The target is a DUF6455 domain-containing protein from Yoonia sediminilitoris: MKPMGEPRKHYWQVLKMANATGTPLQAAFEDGDLGSADFADLITKCQRCPQPEKCSVILDRVRKLPDTPDFCPNRETYARLRRQA

The starting design is a 92-residue minibinder: NESIEELKEQIPMLEIMLKRLVEMEEKGKDPEIIDKLLKLMLMALIDLAESVGAKKIVKEVKKVLKNYEKMDKKEIMRRMKRLIDEIKKALQ

A model of the two together, with the target as the first chain:
């Protein structure tokens, strides 16, 4: 089953997770630590999330997370970007 | 789904992404990446416009998406810039 609407949802999920975890996407773009291809990869990986409903529930209920959930395919990228900031 | 405040917080990222895509288009780089992100950003713009009740903007963005393959990418980017600015003014 292919998800014509999933890229739209996962665009927002990437932004919301980065914001909730304090991941500085804007600064990473400005500094060159994250390119446009890298951002497209975040969305693609998010589309393959093993727990997308769980992710949605978490992000609907909390504005801030101490760390990225272990199931998130982008966990290591978010952590790297936080270290590089 | 998202609250207006959550959507407002994401506007700066949308602006930065658009600026980067304009630069990439000017340099002729990575057209498939540009198309993927630009279409996603147009869809996100619909969500933003719907959240603030900007029905004319929703209609315009849907038309751009429907005609995407026929339109000049630089024109699409210019329209996006203008529409983002209009939404920002509506939120003030």
């Amino acid at each position: 089953m292919k998800p014509m609407g999933e890229p739209r949802k996962h665009y927002w999920q990437v932004l919301k997770m980065a914001n909730a975890t304090g991941t500085p996407l804007q600064a990473a773009f400005e500094d060159g630590d994250l390119g446009s291809a890298d951002f497209a990869d975040l969305i693609t990986k998010c589309q393959r999330c093993p727990q997308p409903e769980k992710c949605s529930v978490i992000l609907d209920r909390v504005r801030k997370l101490p760390d990225t959930p272990d199931f998130c395919p982008n966990r290591e990228t978010y952590a790297r970007l936080r270290r590089q900031a | 789904n998202e609250s207006i405040e959550e959507l407002k917080e994401q506007i700066p990222m949308l602006e930065i992404m658009l600026k980067r895509l304009v630069e990439m288009e000017e340099k002729g780089k990575d057209p498939e990446i540009i198309d993927k992100l630009l279409k996603l950003m147009l869809m996100a713009l619909i969500d933003l416009a719907e959240s603030v009740g900007a029905k004319k903007i929703v209609k315009e963005v849907k038309k751009v998406l429907k005609n995407y393959e026929k339109m000049d990418k630089k024109e699409i980017m210019r329209r996006m810039k203008r529409l983002i600015d209009e939404i920002k003014k509506a939120l003030q």

The site is mostly helical. It includes the target's R8, Y11 and W12, a stretch around F29, and a surface running from S36 to T44. The binder meets it mainly with its first two helices. All structures and changes in binding described here are computational predictions, unconfirmed by measurement.

## Design 1: Q10D

The binder's Q10, in helix 1, rests against the target's W12 and L15. With aspartate there, the design outperforms the start in silico, and Q10D is carried forward. D10 keeps W12 but leaves L15, while the binder's E2 and L7 also lose packing. These losses do not explain the gain, though negative charge may suit the target's nearby basic residues.

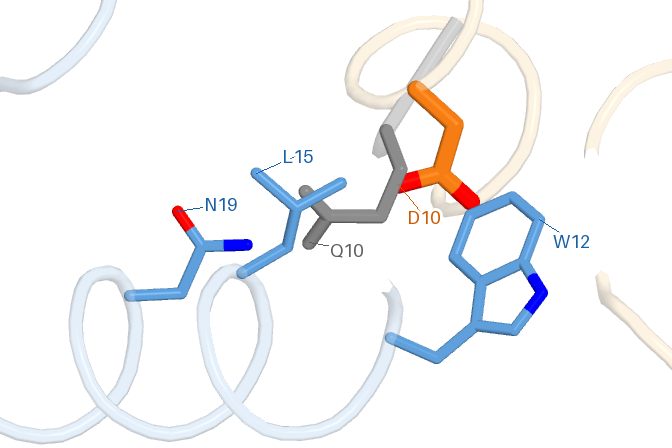
Q10D beside the target's W12, L15 and N19, with the old side chain gray, the new one orange and target residues blue. Throughout, dashed lines are the polar contacts of just the one model drawn; the description keeps to bonds found in a majority of the models.

## Design 2: L21N+I33Y+L37V

In helix 1, L21 grazes the target's S36. In helix 2, I33 covers target S36 and A37, and L37 meets S36, F39 and A40. This combination is expected to be a far weaker binder than the best design so far. It has no reliable placement on the target. Reshaping several side chains around one patch may spoil the fit, but none can be blamed individually.

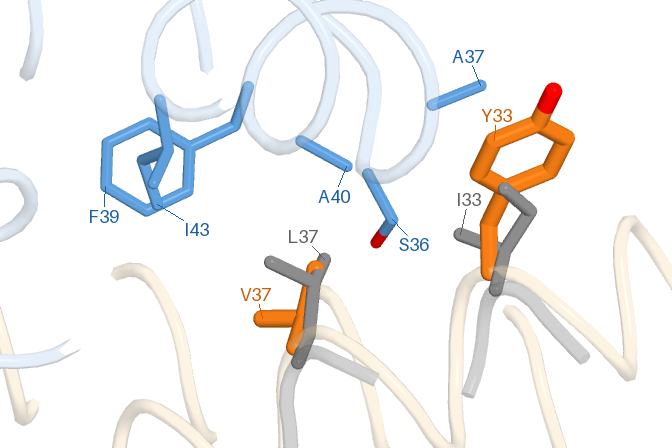
L37V and I33Y near the target's S36, A37, F39, A40 and I43.

## Design 3: M43L

M43, in helix 2, lies against the target's R8. Leucine performs about equally in silico, so methionine stays. L43 makes the same contact, suggesting that either nonpolar side chain can serve.

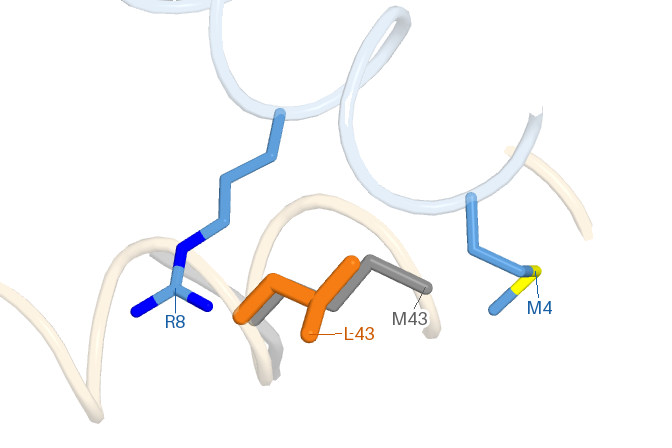
M43L with the target's M4 and R8.

## Design 4: D47L

D47, in helix 2, forms a salt bridge with the target's R8 and a hydrogen bond with W12, and packs against both. The leucine variant badly underperforms the best design so far in silico. Its binding position becomes uncertain, plausibly because leucine can form neither polar interaction.

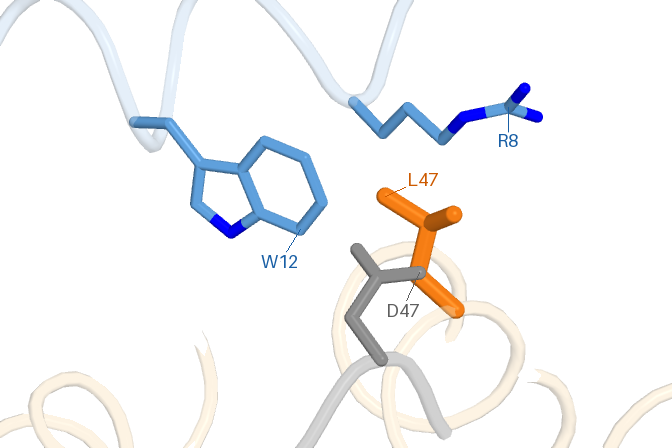
D47L with the target's R8 and W12.

## Design 5: D10W+I16R+D47L

The binder's D10 touches target W12, I16 lies against F29 and E30, and D47 bonds to R8 and W12. A much weaker binder is expected from this trio. No dependable arrangement emerges. D47L does similar damage alone, so we learn little about the other mutations.

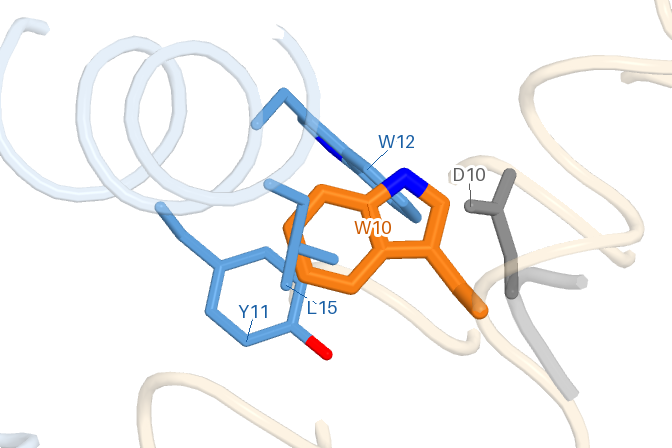
D10W near the target's Y11, W12 and L15, with the variant laid onto the earlier design's pose.

## Design 6: D47Y

Tyrosine now replaces the aspartate that links the binder to the target's R8 and W12. In silico, the design underperforms by a wide margin. Its placement is again uncertain. Tyrosine can form hydrogen bonds, but its long, neutral side chain probably cannot stand in for a compact carboxylate.

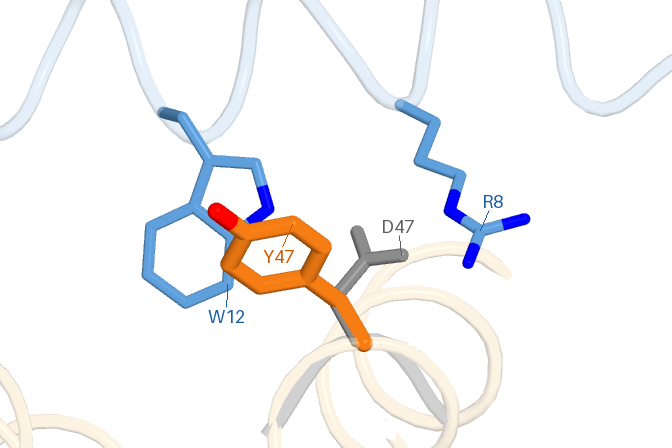
D47Y near the target's R8 and W12, with the variant laid onto the earlier design's pose.

## Design 7: D47A

Alanine removes the carboxylate with which D47 holds the target's R8 and W12. This design is expected to bind much more weakly than the best design so far. The binder adopts a different pose, with A47 against target S36. Since a small replacement also suffers, the likely problem at this position is lost polar bonding more than crowding.

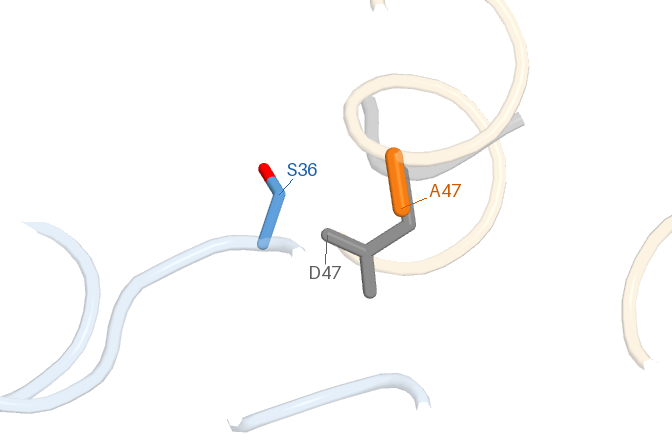
D47A near the target's S36, with the old binder laid onto the new pose.

## Design 8: K36F

K36, in helix 2, leans on the target's A40 and hydrogen-bonds to T44. Phenylalanine is expected to make a stronger binder, and K36F joins Q10D in the best design so far. F36 spreads over target A40, I43 and T44, and the binder's L40 gains contact with Y11. Covering this largely nonpolar patch seems to be worth more than the lost hydrogen bond.

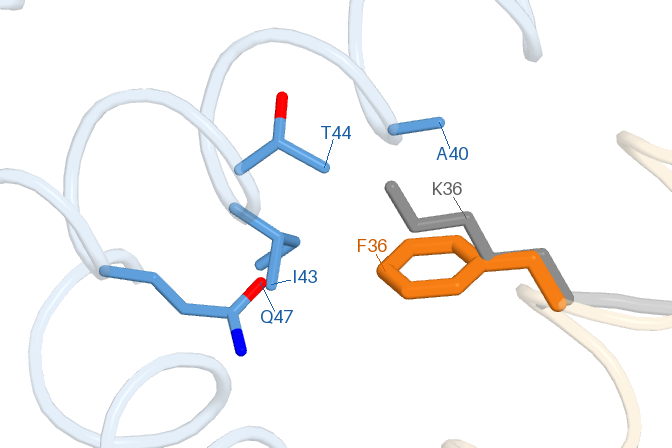
K36F with the target's A40, I43, T44 and Q47.

## Design 9: L37F

The neighbouring L37 sits against the target's S36, F39 and A40. With phenylalanine here, the design severely underperforms in silico. F37 reaches the same residues and helix 1 gains some contacts, but helix 2 loses others: binder I33 leaves target S36, F36 leaves T44, and L40 leaves I43. The larger ring may prop that helix away from the surface.

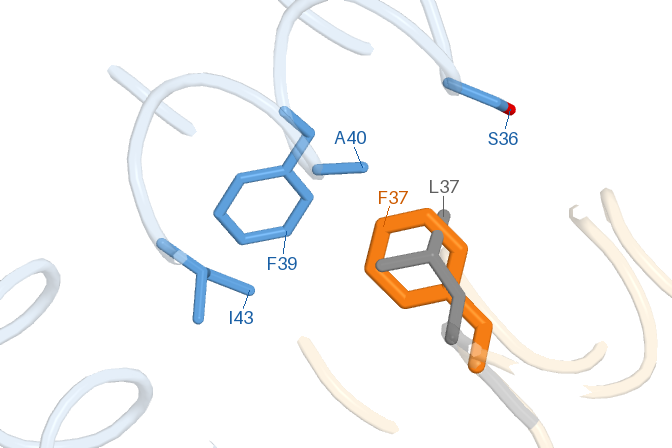
L37F with the target's S36, F39, A40 and I43.

## Design 10: P12T+L21T+D47Q

The binder's P12 and L21 only brush the target's Q26 and S36, respectively, while D47 engages R8 and W12. The result is expected to be a far weaker binder. It cannot be placed with confidence. Losing the charge at 47 is the leading suspect, given the earlier single mutations, though the threonines may contribute.

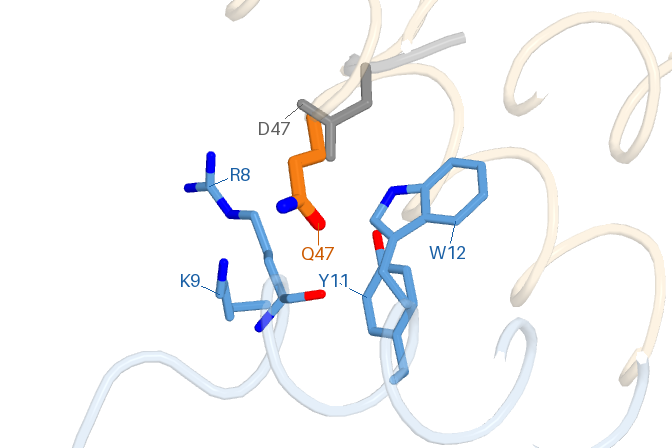
D47Q with the target's R8, K9, Y11 and W12.

## Design 11: I16V+L21F+A44L

I16 contacts the target's F29 and E30, L21 skims S36, and A44, in helix 2, nestles against Y11 and W12. Together, these mutations greatly underperform the best design so far in silico. No convincing pose remains, even with D47 intact. Added nonpolar bulk at 21 or 44 could disturb the fit, but the effects are not separated.

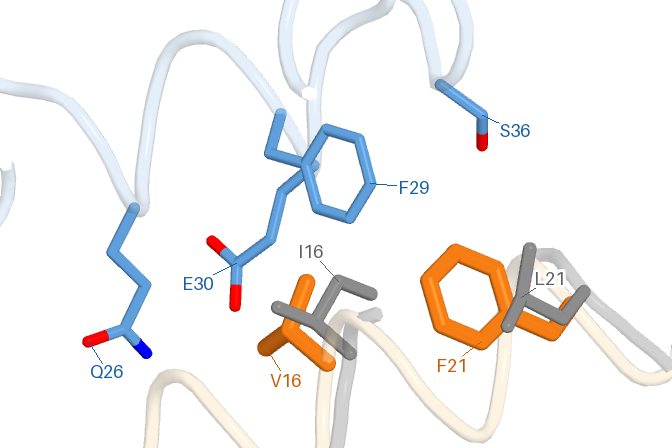
I16V and L21F near the target's Q26, F29, E30 and S36.

## Design 12: L14K+F36A+A44E

L14, in helix 1, lightly touches the target's Y11, F36 covers A40, I43 and T44, and A44 meets Y11 and W12. Expected binding is about unchanged, and the mutations are not kept. K14 and A36 make no lasting target contact. E44, however, retains the aromatic contacts and adds a salt bridge to target R8 and a hydrogen bond to W12. The binder's E2 and E6 also pair with target K16. These polar gains may offset packing lost at 36 and elsewhere.

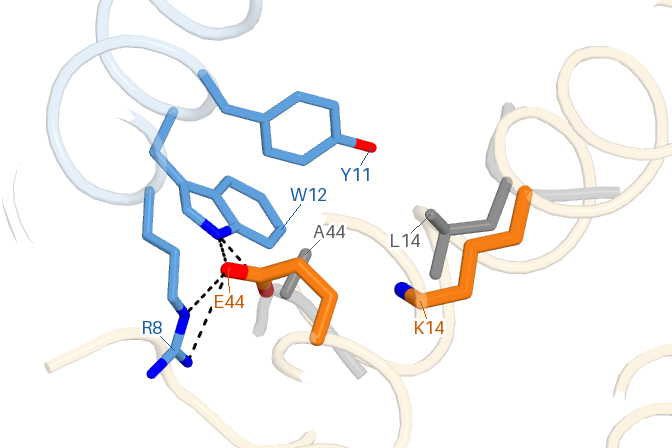
A44E and L14K near the target's R8, Y11 and W12.

## Design 13: K39Q

K39, in helix 2, has no persistent contact with the target. Glutamine leaves performance in silico essentially level, so lysine remains. Q39 also stays clear of the target, which probably explains why removing the charge matters little.

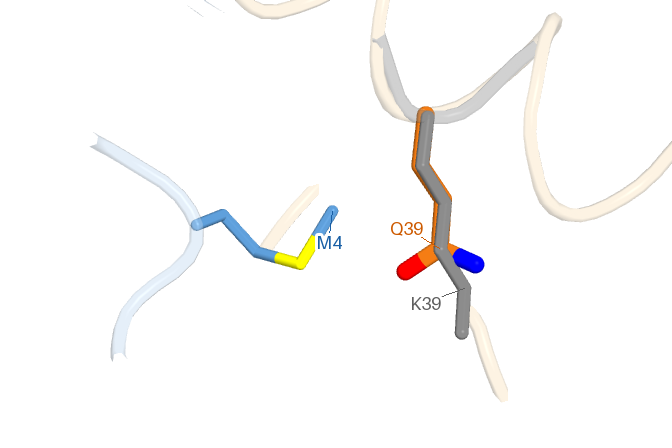
K39Q with the target's M4.

## Design 14: D47N+L48M+E50Q

In helix 2, D47 bonds to the target's R8 and W12, L48 rests on W12, and E50 just reaches R8. Expected binding is much weaker than for the best design so far. The pose becomes unreliable. Asparagine nearly matches aspartate in shape, so the result suggests that charge matters near target R8, although D47N is not isolated from the other mutations.

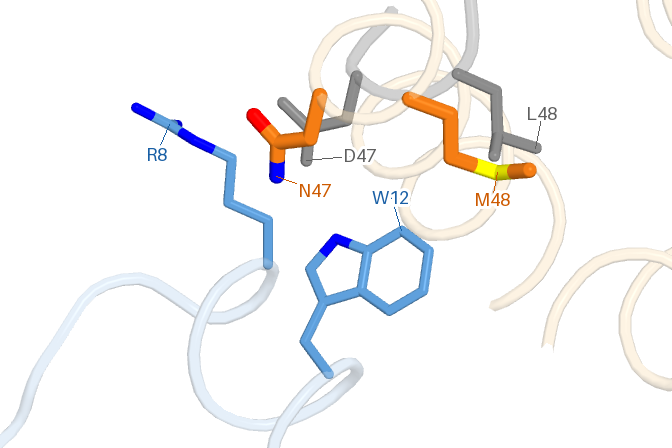
D47N and L48M with the target's R8 and W12.

## Design 15: R20K

R20, in helix 1, lies along the target's F29 and hydrogen-bonds to its backbone. The lysine variant neither outperforms nor underperforms appreciably in silico, and arginine is retained. K20 keeps the packing without the hydrogen bond, so that bond appears dispensable.

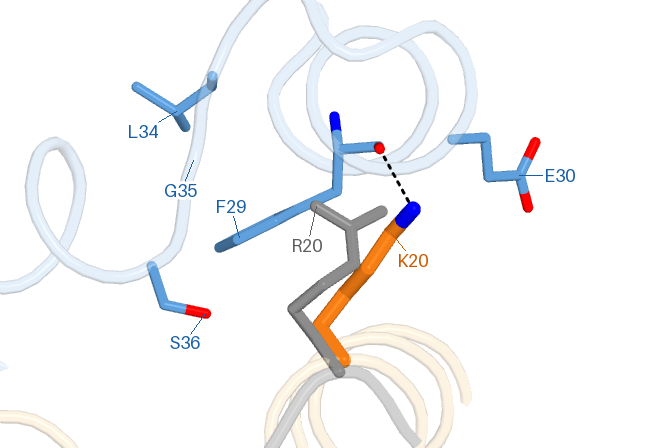
R20K with the target's F29, E30, L34, G35 and S36.

## Design 16: I16V+K39Q+L40I

The binder's I16 touches target F29 and E30, K39 has no regular partner, and L40 sits among P7, Y11 and I43. This design is expected to be a stronger binder than the best design so far, and all three mutations are kept. V16 adds target Q26 to its contacts, Q39 grazes M4, and I40 keeps leucine's partners. K39Q was neutral alone, so a subtly better fit at 16 or 40 is plausible, but no single mutation can take the credit.

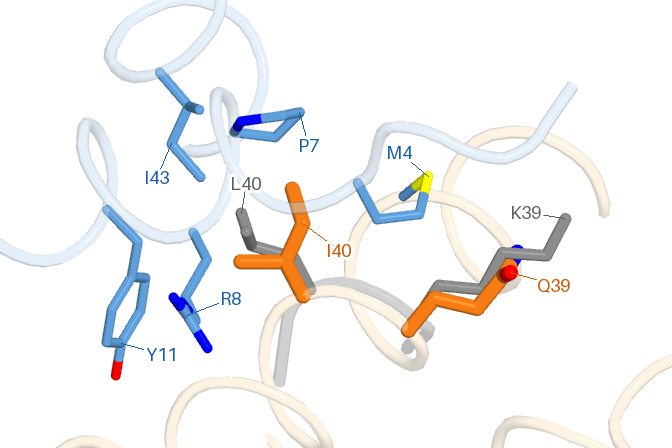
L40I and K39Q with the target's M4, P7, R8, Y11 and I43.

## What the target asks of a binder

The best design overall carries Q10D+I16V+K36F+K39Q+L40I. It far outperforms the start in silico, and its interface is confidently predicted.

Its sequence is: NESIEELKEDIPMLEVMLKRLVEMEEKGKDPEIIDFLLQIMLMALIDLAESVGAKKIVKEVKKVLKNYEKMDKKEIMRRMKRLIDEIKKALQ

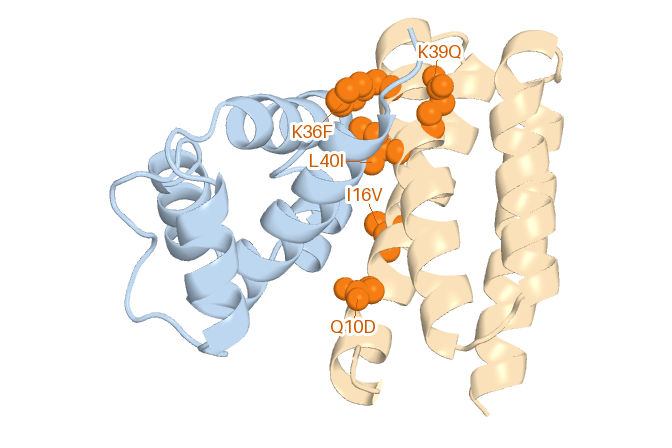
The final complex, with the target pale blue, the binder pale orange and side chains that differ from the start as orange spheres.

The predictions most clearly favor aspartate at binder position 47, facing the target's R8 and W12. Every design that replaces it fares far worse. They also favor aspartate over glutamine at 10. Glutamate at 44 can reach R8 and W12 too, but its benefit is untested alone.

The rest of the modelled interface is mainly nonpolar. On helix 2, the predictions favor phenylalanine at 36 over the target's A40, I43 and T44, leucine at 37, and a branched aliphatic residue at 40, with I33 covering target S36 and A37. On helix 1, M13, V16 and M17 gather around target F29, though the methionines were never varied. Binder positions 20, 39 and 43 tolerate the conservative swaps tried.

The predictions argue against removing the charge at 47 or enlarging 37 to phenylalanine. Position 21 deserves caution too: every design that changes it does poorly, though always alongside other mutations.